Scientist: The target is MoaF-related domain-containing protein.

Target sequence: MVKYKIVGHEYLFDFGENAKYQLKFKSETELEVKVVADSYFKSGIVNHFTIEMTEVRDGLYLLTWTEPDSGNTVSHVDDFTAKVAYTNITNVPDNQFWRLKGTIKQLKD

Starting minibinder: NNDYYNVYPPDFREEVEERLAEGRAELAEMDESGDDDPERLAFARGLVRLTKAYLARLAERDQ

Computed backbone of the complex, before any changes:
């Protein structure tokens, strides 16, 4: 039995022209991210991250993780009811910070 | 076990090698021209860092 409703589902997160990702919630702690559009690479890369998730209230999640290869630390506030996502991305090595707002669309299983 | 590994498109190694070379060339160009724009530096440095990480993963997996 899954603890959170989003586990086992896949979503398109669209933060703009060069920031589109498919997030698949494999478990409470395991996220698979497929790059659809990105400034560094062509699409098709699938990365796996260990995450922490908290459902702050029904359908509203705080998700946090680190990305060892890029040096990014990521925080999401994801409202699956309103279908709106906010991401804060800190690149620790180069002291850069990005804040983006985007949309969430559930993909067919 | 398969759920814990990265999946890369065909010819990804070649793409990563090309992007690494591009990042290094960008940093060299910036050094020669004296361009120290922090966002441009961060982009090029981040690209080099990430491509090196992907090459290391590809070497370990050999798949």
């Amino acid at each position: 039995m899954v603890k959170y409703k989003i586990v086992g589902h896949e979503y398109l997160f669209d933060f703009g022209e060069n920031a589109k990702y498919q997030l698949k919630f494999k478990s409470e702690t395991e996220l698979e991210v497929k790059v659809v559009a990105d400034s560094y690479f062509k699409s098709g890369i699938v990365n796996h991250f260990t995450i922490e998730m908290t459902e702050v209230r029904d359908g509203l999640y705080l998700l946090t993780w680190t990305e060892p290869d890029s040096g990014n630390t990521v925080s999401h506030v994801d409202d699956f009811t309103a279908k709106v996502a906010y991401t804060n991305i800190t690149n620790v090595p180069d002291n850069q910070f990005w804040r983006l707002k985007g949309t969430i669309k559930q993909l067919k299983d | 076990n398969n759920d814990y590994y990265n999946v890369y498109p065909p010819d990804f190694r070649e793409e990563v090698e090309e992007r690494l070379a591009e990042g290094r060339a960008e940093l060299a160009e910036m050094d020669e021209s004296g361009d120290d724009d922090p966002e441009r530096l961060a982009f090029a440095r981040g690209l080099v860092r990430l491509t090196k990480a992907y090459l290391a993963r590809l070497a370990e997996r050999d798949q």

All structures and outcomes here are model predictions, not experimental results.

Would P9Q+F12I+R49V bind more weakly than the starting design, or more strongly?

Colleague: Far more weakly, by prediction. Binder P9 and F12 rest against target I45, and binder R49 forms a salt bridge with target D94. The mutant cannot be placed reliably, so lost packing and charge pairing are only plausible causes.

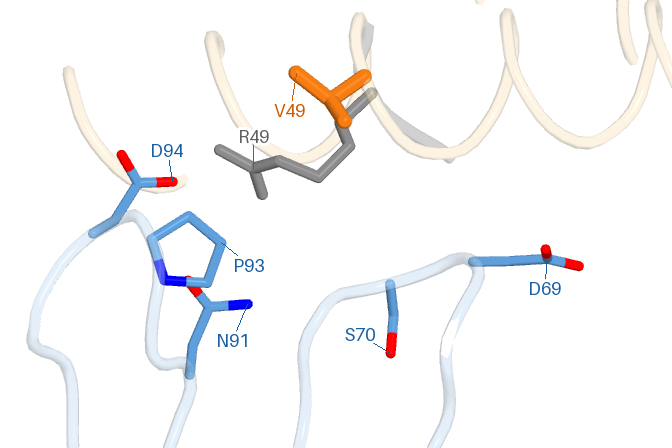
R49V overlaid near target P93 and D94, with the old side chain gray, the new orange and target residues blue. The close-ups each come from a single predicted structure, whose polar contacts are dashed; the description keeps to bonds found in a majority of the models.

Scientist: Is V7F+P9M+F43W favourable for binding?

Colleague: No, it is predicted to be unfavourable. Binder V7 pairs backbones with target V46, P9 contacts target I45, and F43 lies against target Y40. The new contacts are uncertain, but the larger side chains may fit poorly.

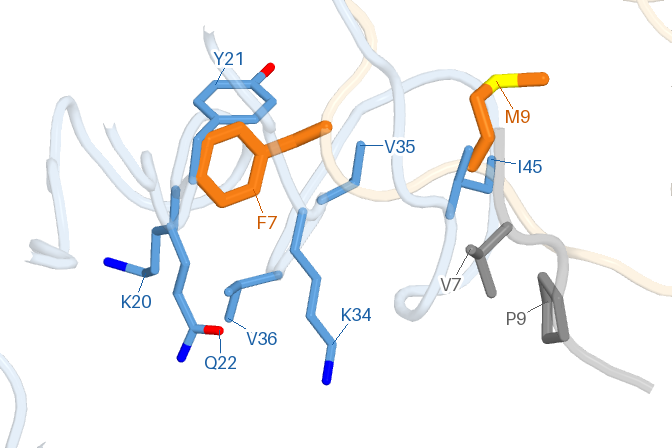
V7F+P9M overlaid near target Y21, V35 and I45.

Scientist: What does R19M+G46K+R49V+A53V do to the interaction?

Colleague: It loosens it greatly in the model, leaving no dependable pose. Methionine cannot reproduce binder R19's hydrogen bonds to the backbone of target S39 and Y40, and valine again forfeits the bridge to target D94. Either loss could matter.

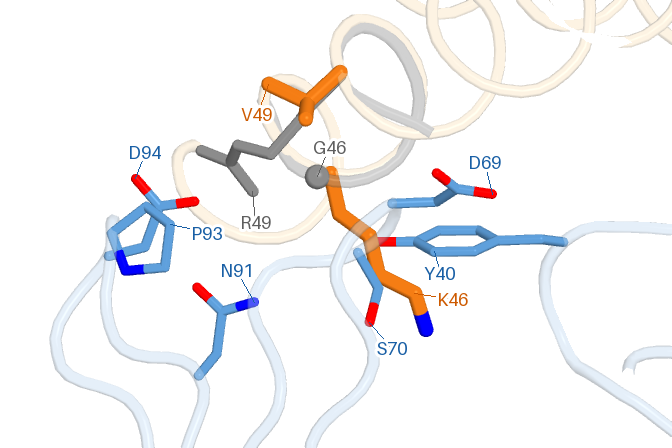
R49V+G46K overlaid near target Y40, P93 and D94.

Scientist: How does R19K+P38S+Y54V alter recognition?

Colleague: Predicted recognition worsens sharply, and the placement is unclear. Lysine keeps binder R19's charge but perhaps not its hydrogen-bond geometry, while valine lacks the ring and hydroxyl that binder Y54 offers target F41 and N47.

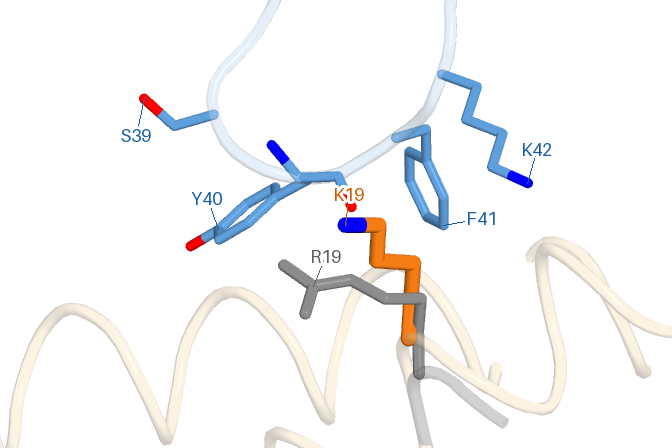
R19K overlaid near target S39, Y40 and F41.

Scientist: Would Y4Q+Y5R+F43Y bind more weakly or more strongly?

Colleague: More strongly, the model predicts, so it becomes the parent. Binder Y5 only grazes target H48, whereas R5 lies against it, hydrogen-bonds to it and forms a salt bridge with target E30. Binder Y43 keeps the contact with target Y40 and adds a hydrogen bond to the S39 backbone. Binder Q4 has no stable partner. The mutations' contributions cannot be separated.

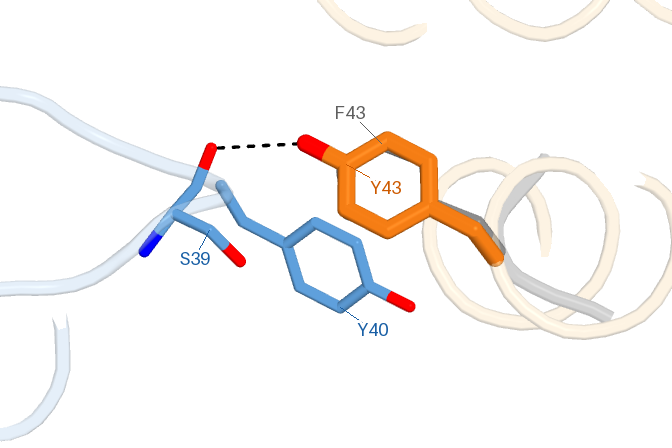
F43Y beside target S39 and Y40.

Scientist: Is N2P+D3T+D11E a favourable change?

Colleague: Yes, it is predicted to be, and all three mutations carry forward. Binder N2 and D3 hardly engage the target, but P2 and T3 hydrogen-bond through their backbones to target T50, probably anchoring the loop along that strand. Binder Q4 now reaches target N47, F49 and P68, although some bonds to target H48 go. Binder position 11 still makes no lasting contact.

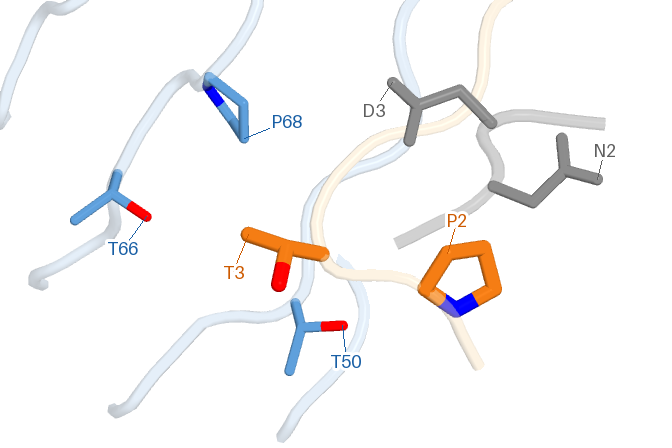
N2P+D3T near target T50, T66 and P68, with the old binder overlaid.

Scientist: Say what G46R+L50V+A53R does to the interaction.

Colleague: It is expected to loosen it greatly. Binder L50 nestles among target Y40, F41, D69 and S70. Valine may underfill that space, or the arginines may crowd it; without a trustworthy pose, either is possible.

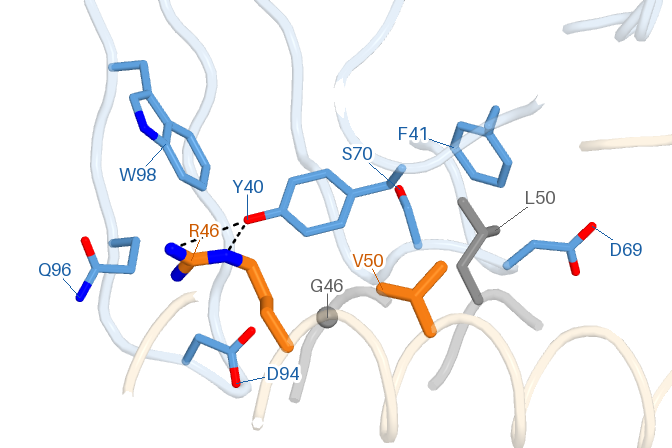
L50V+G46R near target Y40, F41 and W98.

Scientist: How does Q4F+P9V+L50M affect recognition?

Colleague: Modelled recognition is far worse, with no settled placement. Phenylalanine cannot make binder Q4's side-chain hydrogen bonds to target N47 and D69, and replacing binder P9 and L50 may disturb close-fitting packing.

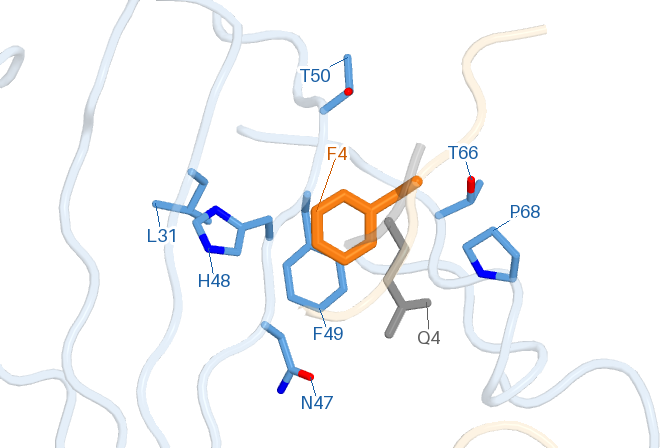
Q4F near target N47, F49 and P68.

Scientist: Would F12M+E15R+A42L be weaker or stronger than the parent?

Colleague: Much weaker, by prediction, and its contacts are unresolved. Binder E15 hydrogen-bonds to target K42 and S43, an arrangement that a positive arginine probably cannot keep. Binder F12 also loses the ring that meets target F41 and I45.

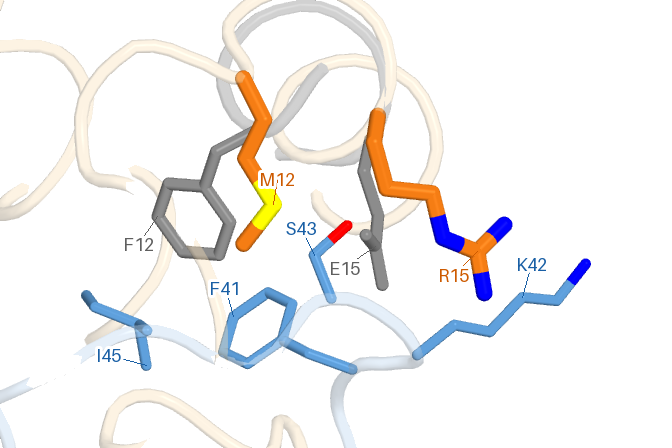
E15R+F12M overlaid near target F41, K42, S43 and I45.

Scientist: Does E11T+E15L+Y43W+L50S favour binding?

Colleague: No, it is computed to be very unfavourable, and the binder sits differently. Binder L15 meets target F41 and S70 without the glutamate's hydrogen bonds, and S50 only brushes target S39 and Y40. Binder T11 reaches target P93 and W43 covers target Y40 through K42, apparently without compensating.

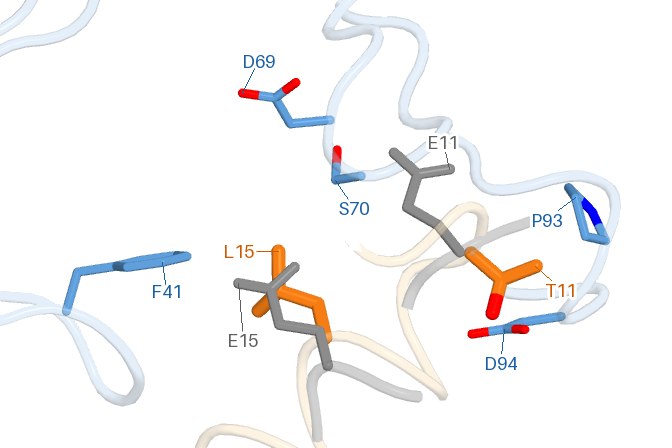
E15L+E11T near target F41, S70 and P93, with the old binder overlaid.

Scientist: What does V7L+P9K+L50G do to the interaction?

Colleague: The predicted interaction loosens drastically, and no clear pose emerges. Glycine removes the binder side chain lying against target Y40 and F41 and may destabilise the helix. Lysine may also suit target I45 less than binder P9 does.

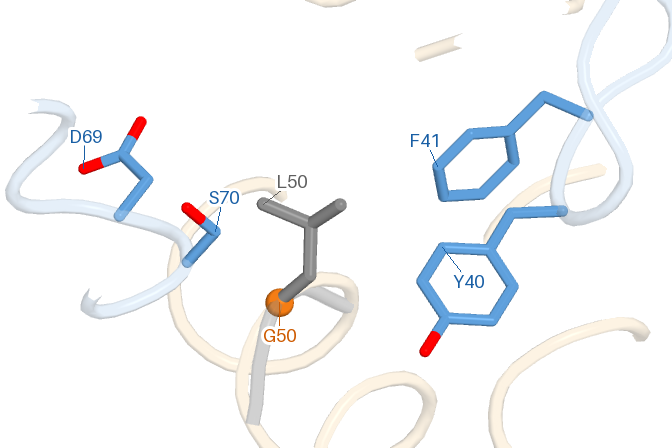
L50G overlaid near target Y40, F41, D69 and S70.

Scientist: How does N6T+G46R+A53R+R57V alter recognition?

Colleague: Predicted recognition improves, making this the parent. Where binder G46 scarcely reaches the target, R46 lies against target Y40 and W98 and hydrogen-bonds to Y40. Binder A53 simply touches target D69, while R53 bonds to the backbone of target P68, D69 and S70; arginine suits exposed carbonyls. Binder V57 keeps contact with target D69 but loses the salt bridge, and binder Y8 gains a hydrogen bond there. Binder T6, like N6, bonds to target N47.

The same arginines appear in G46R+L50V+A53R, which suggests L50V is the liability there, although N6T or R57V might instead help accommodate them here.

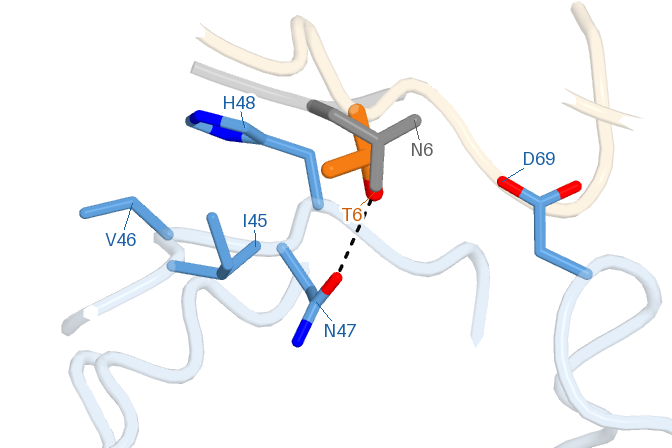
N6T near target V46, N47 and H48.

Scientist: Would Q4N+A25D+Y43F bind more weakly or more strongly?

Colleague: Far more weakly in the model. The shorter binder N4 bonds to target T50 and T66 instead of D69, and binder P2 and T3 lose their bonds to target T50. Binder F43 lacks the hydroxyl that reaches target S39's backbone. Binder position 25 stays off the interface, so contacts cannot explain any effect of A25D.

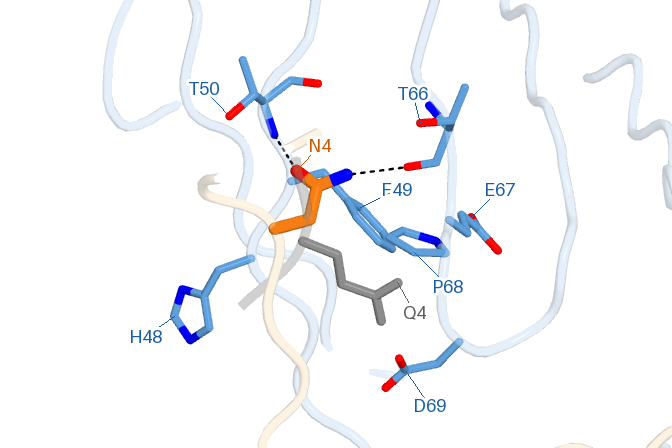
Q4N near target T50, T66 and D69.

Scientist: Is R5G+R46K+L47V favourable?

Colleague: No, the prediction is strongly unfavourable. Binder G5 keeps backbone pairing with target H48, and V47 still touches target Y40. Binder K46 gains bonds to target D94 and Q96 but gives up arginine's W98 contact and Y40 hydrogen bond. That trade may be costly, as may the release of binder P2 and T3 from target T50.

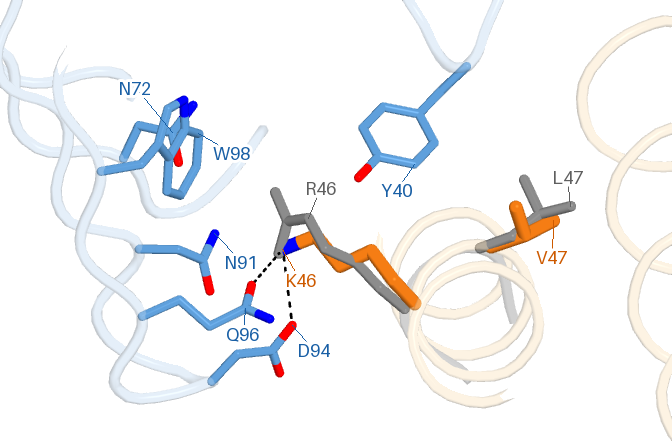
R46K+L47V near target Y40, D94, Q96 and W98.

Scientist: Say what F12A+Y43F+R46G does to the interaction.

Colleague: It is predicted to loosen it severely. Binder A12 no longer reaches target F41, F43 drops the bond to target S39, and G46 loses target W98 and most contact with Y40. Reduced coverage of these aromatics is a likely cause.

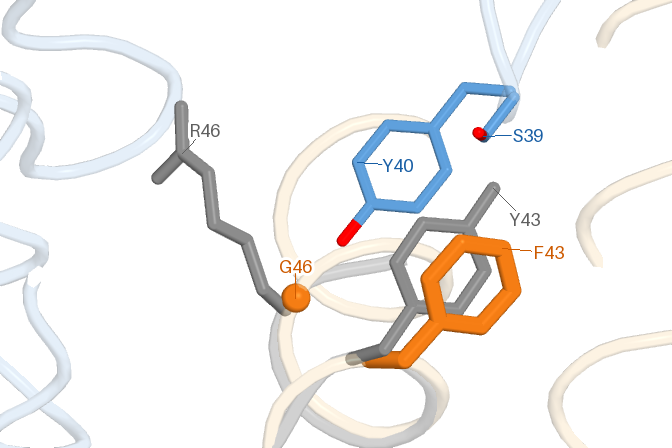
R46G+Y43F near target S39 and Y40, with the old binder overlaid.

Scientist: How does E11L+R46A+L50G+R61Y change recognition?

Colleague: Computed recognition is much worse, with no credible placement. Binder E11 only skims target S43, so the likelier costs are removing binder R46 and L50 from target Y40 and breaking binder R61's salt bridge with target D69.

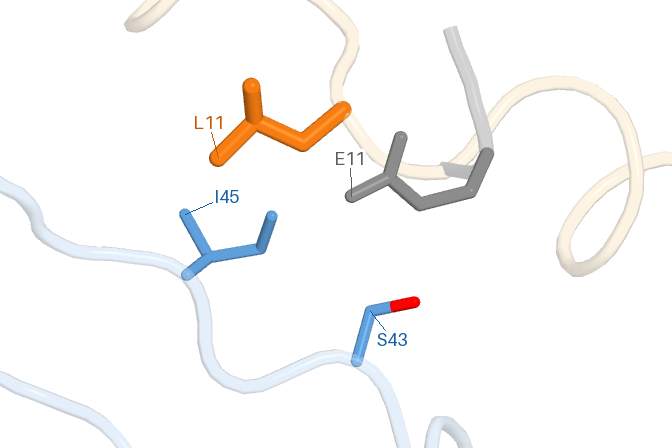
E11L overlaid near target S43 and I45.

Scientist: Would E11M+E15G+Y43V be weaker or stronger than the parent?

Colleague: Far weaker, the model predicts. The pose is uncertain, but glycine cannot supply binder E15's side-chain bonds to target K42 and S43, and valine lacks the ring and hydroxyl that binder Y43 presents to target Y40 and S39.

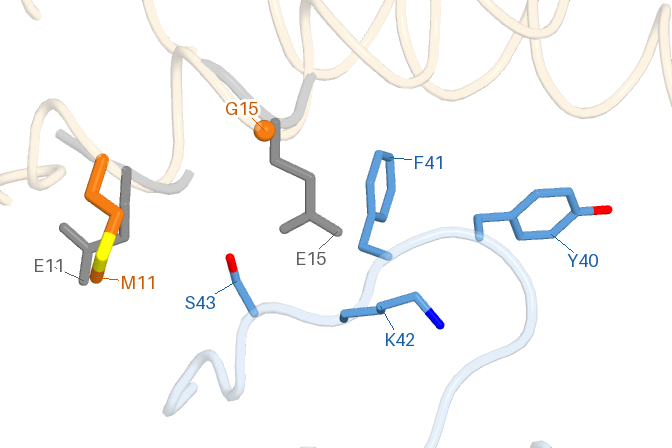
E15G+E11M overlaid near target F41, K42 and S43.

Scientist: Which design is best overall?

Colleague: The one combining Y4Q+Y5R+F43Y, N2P+D3T+D11E and N6T+G46R+A53R+R57V, predicted to be far better than the start.

Final sequence: NPTQRTVYPPEFREEVEERLAEGRAELAEMDESGDDDPERLAYARRLVRLTKRYLAVLAERDQ

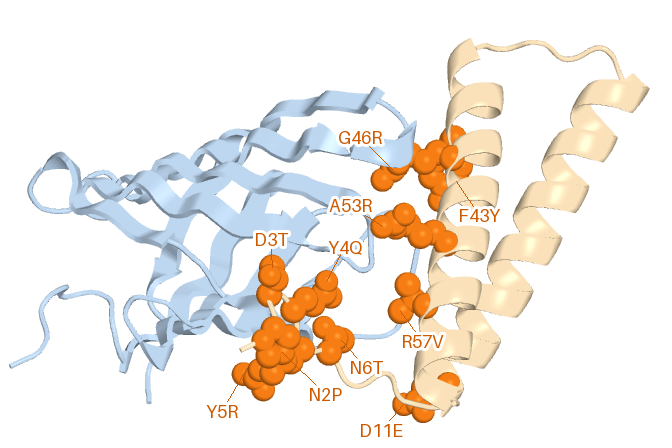
The final complex, with the target pale blue, the binder pale orange and side chains that differ from the start as orange spheres.

Scientist: What does this target want from a binder?

Colleague: The predictions favour hydrophobic cover over target Y40, F41 and I45, supplied by binder P9, L50 and the rings of F12 and Y54. Around that patch they favour hydrogen bonds to the target's loop backbones, from binder E15, R19, Y43 and R53. Binder R46 spans target Y40 and W98, while binder R49 and R61 pair with target D94 and D69 respectively. The binder's N-terminal loop is best held by its backbone against target H48 and T50, with binder Q4 reaching target D69.

They disfavour mutants that shrink or reshape binder P9, F12 or L50, strip hydrogen-bonding groups from binder E15 or Y43, or substitute lysine for binder R19 or R46. Because every mutant combines several mutations, these preferences for single positions remain inferences.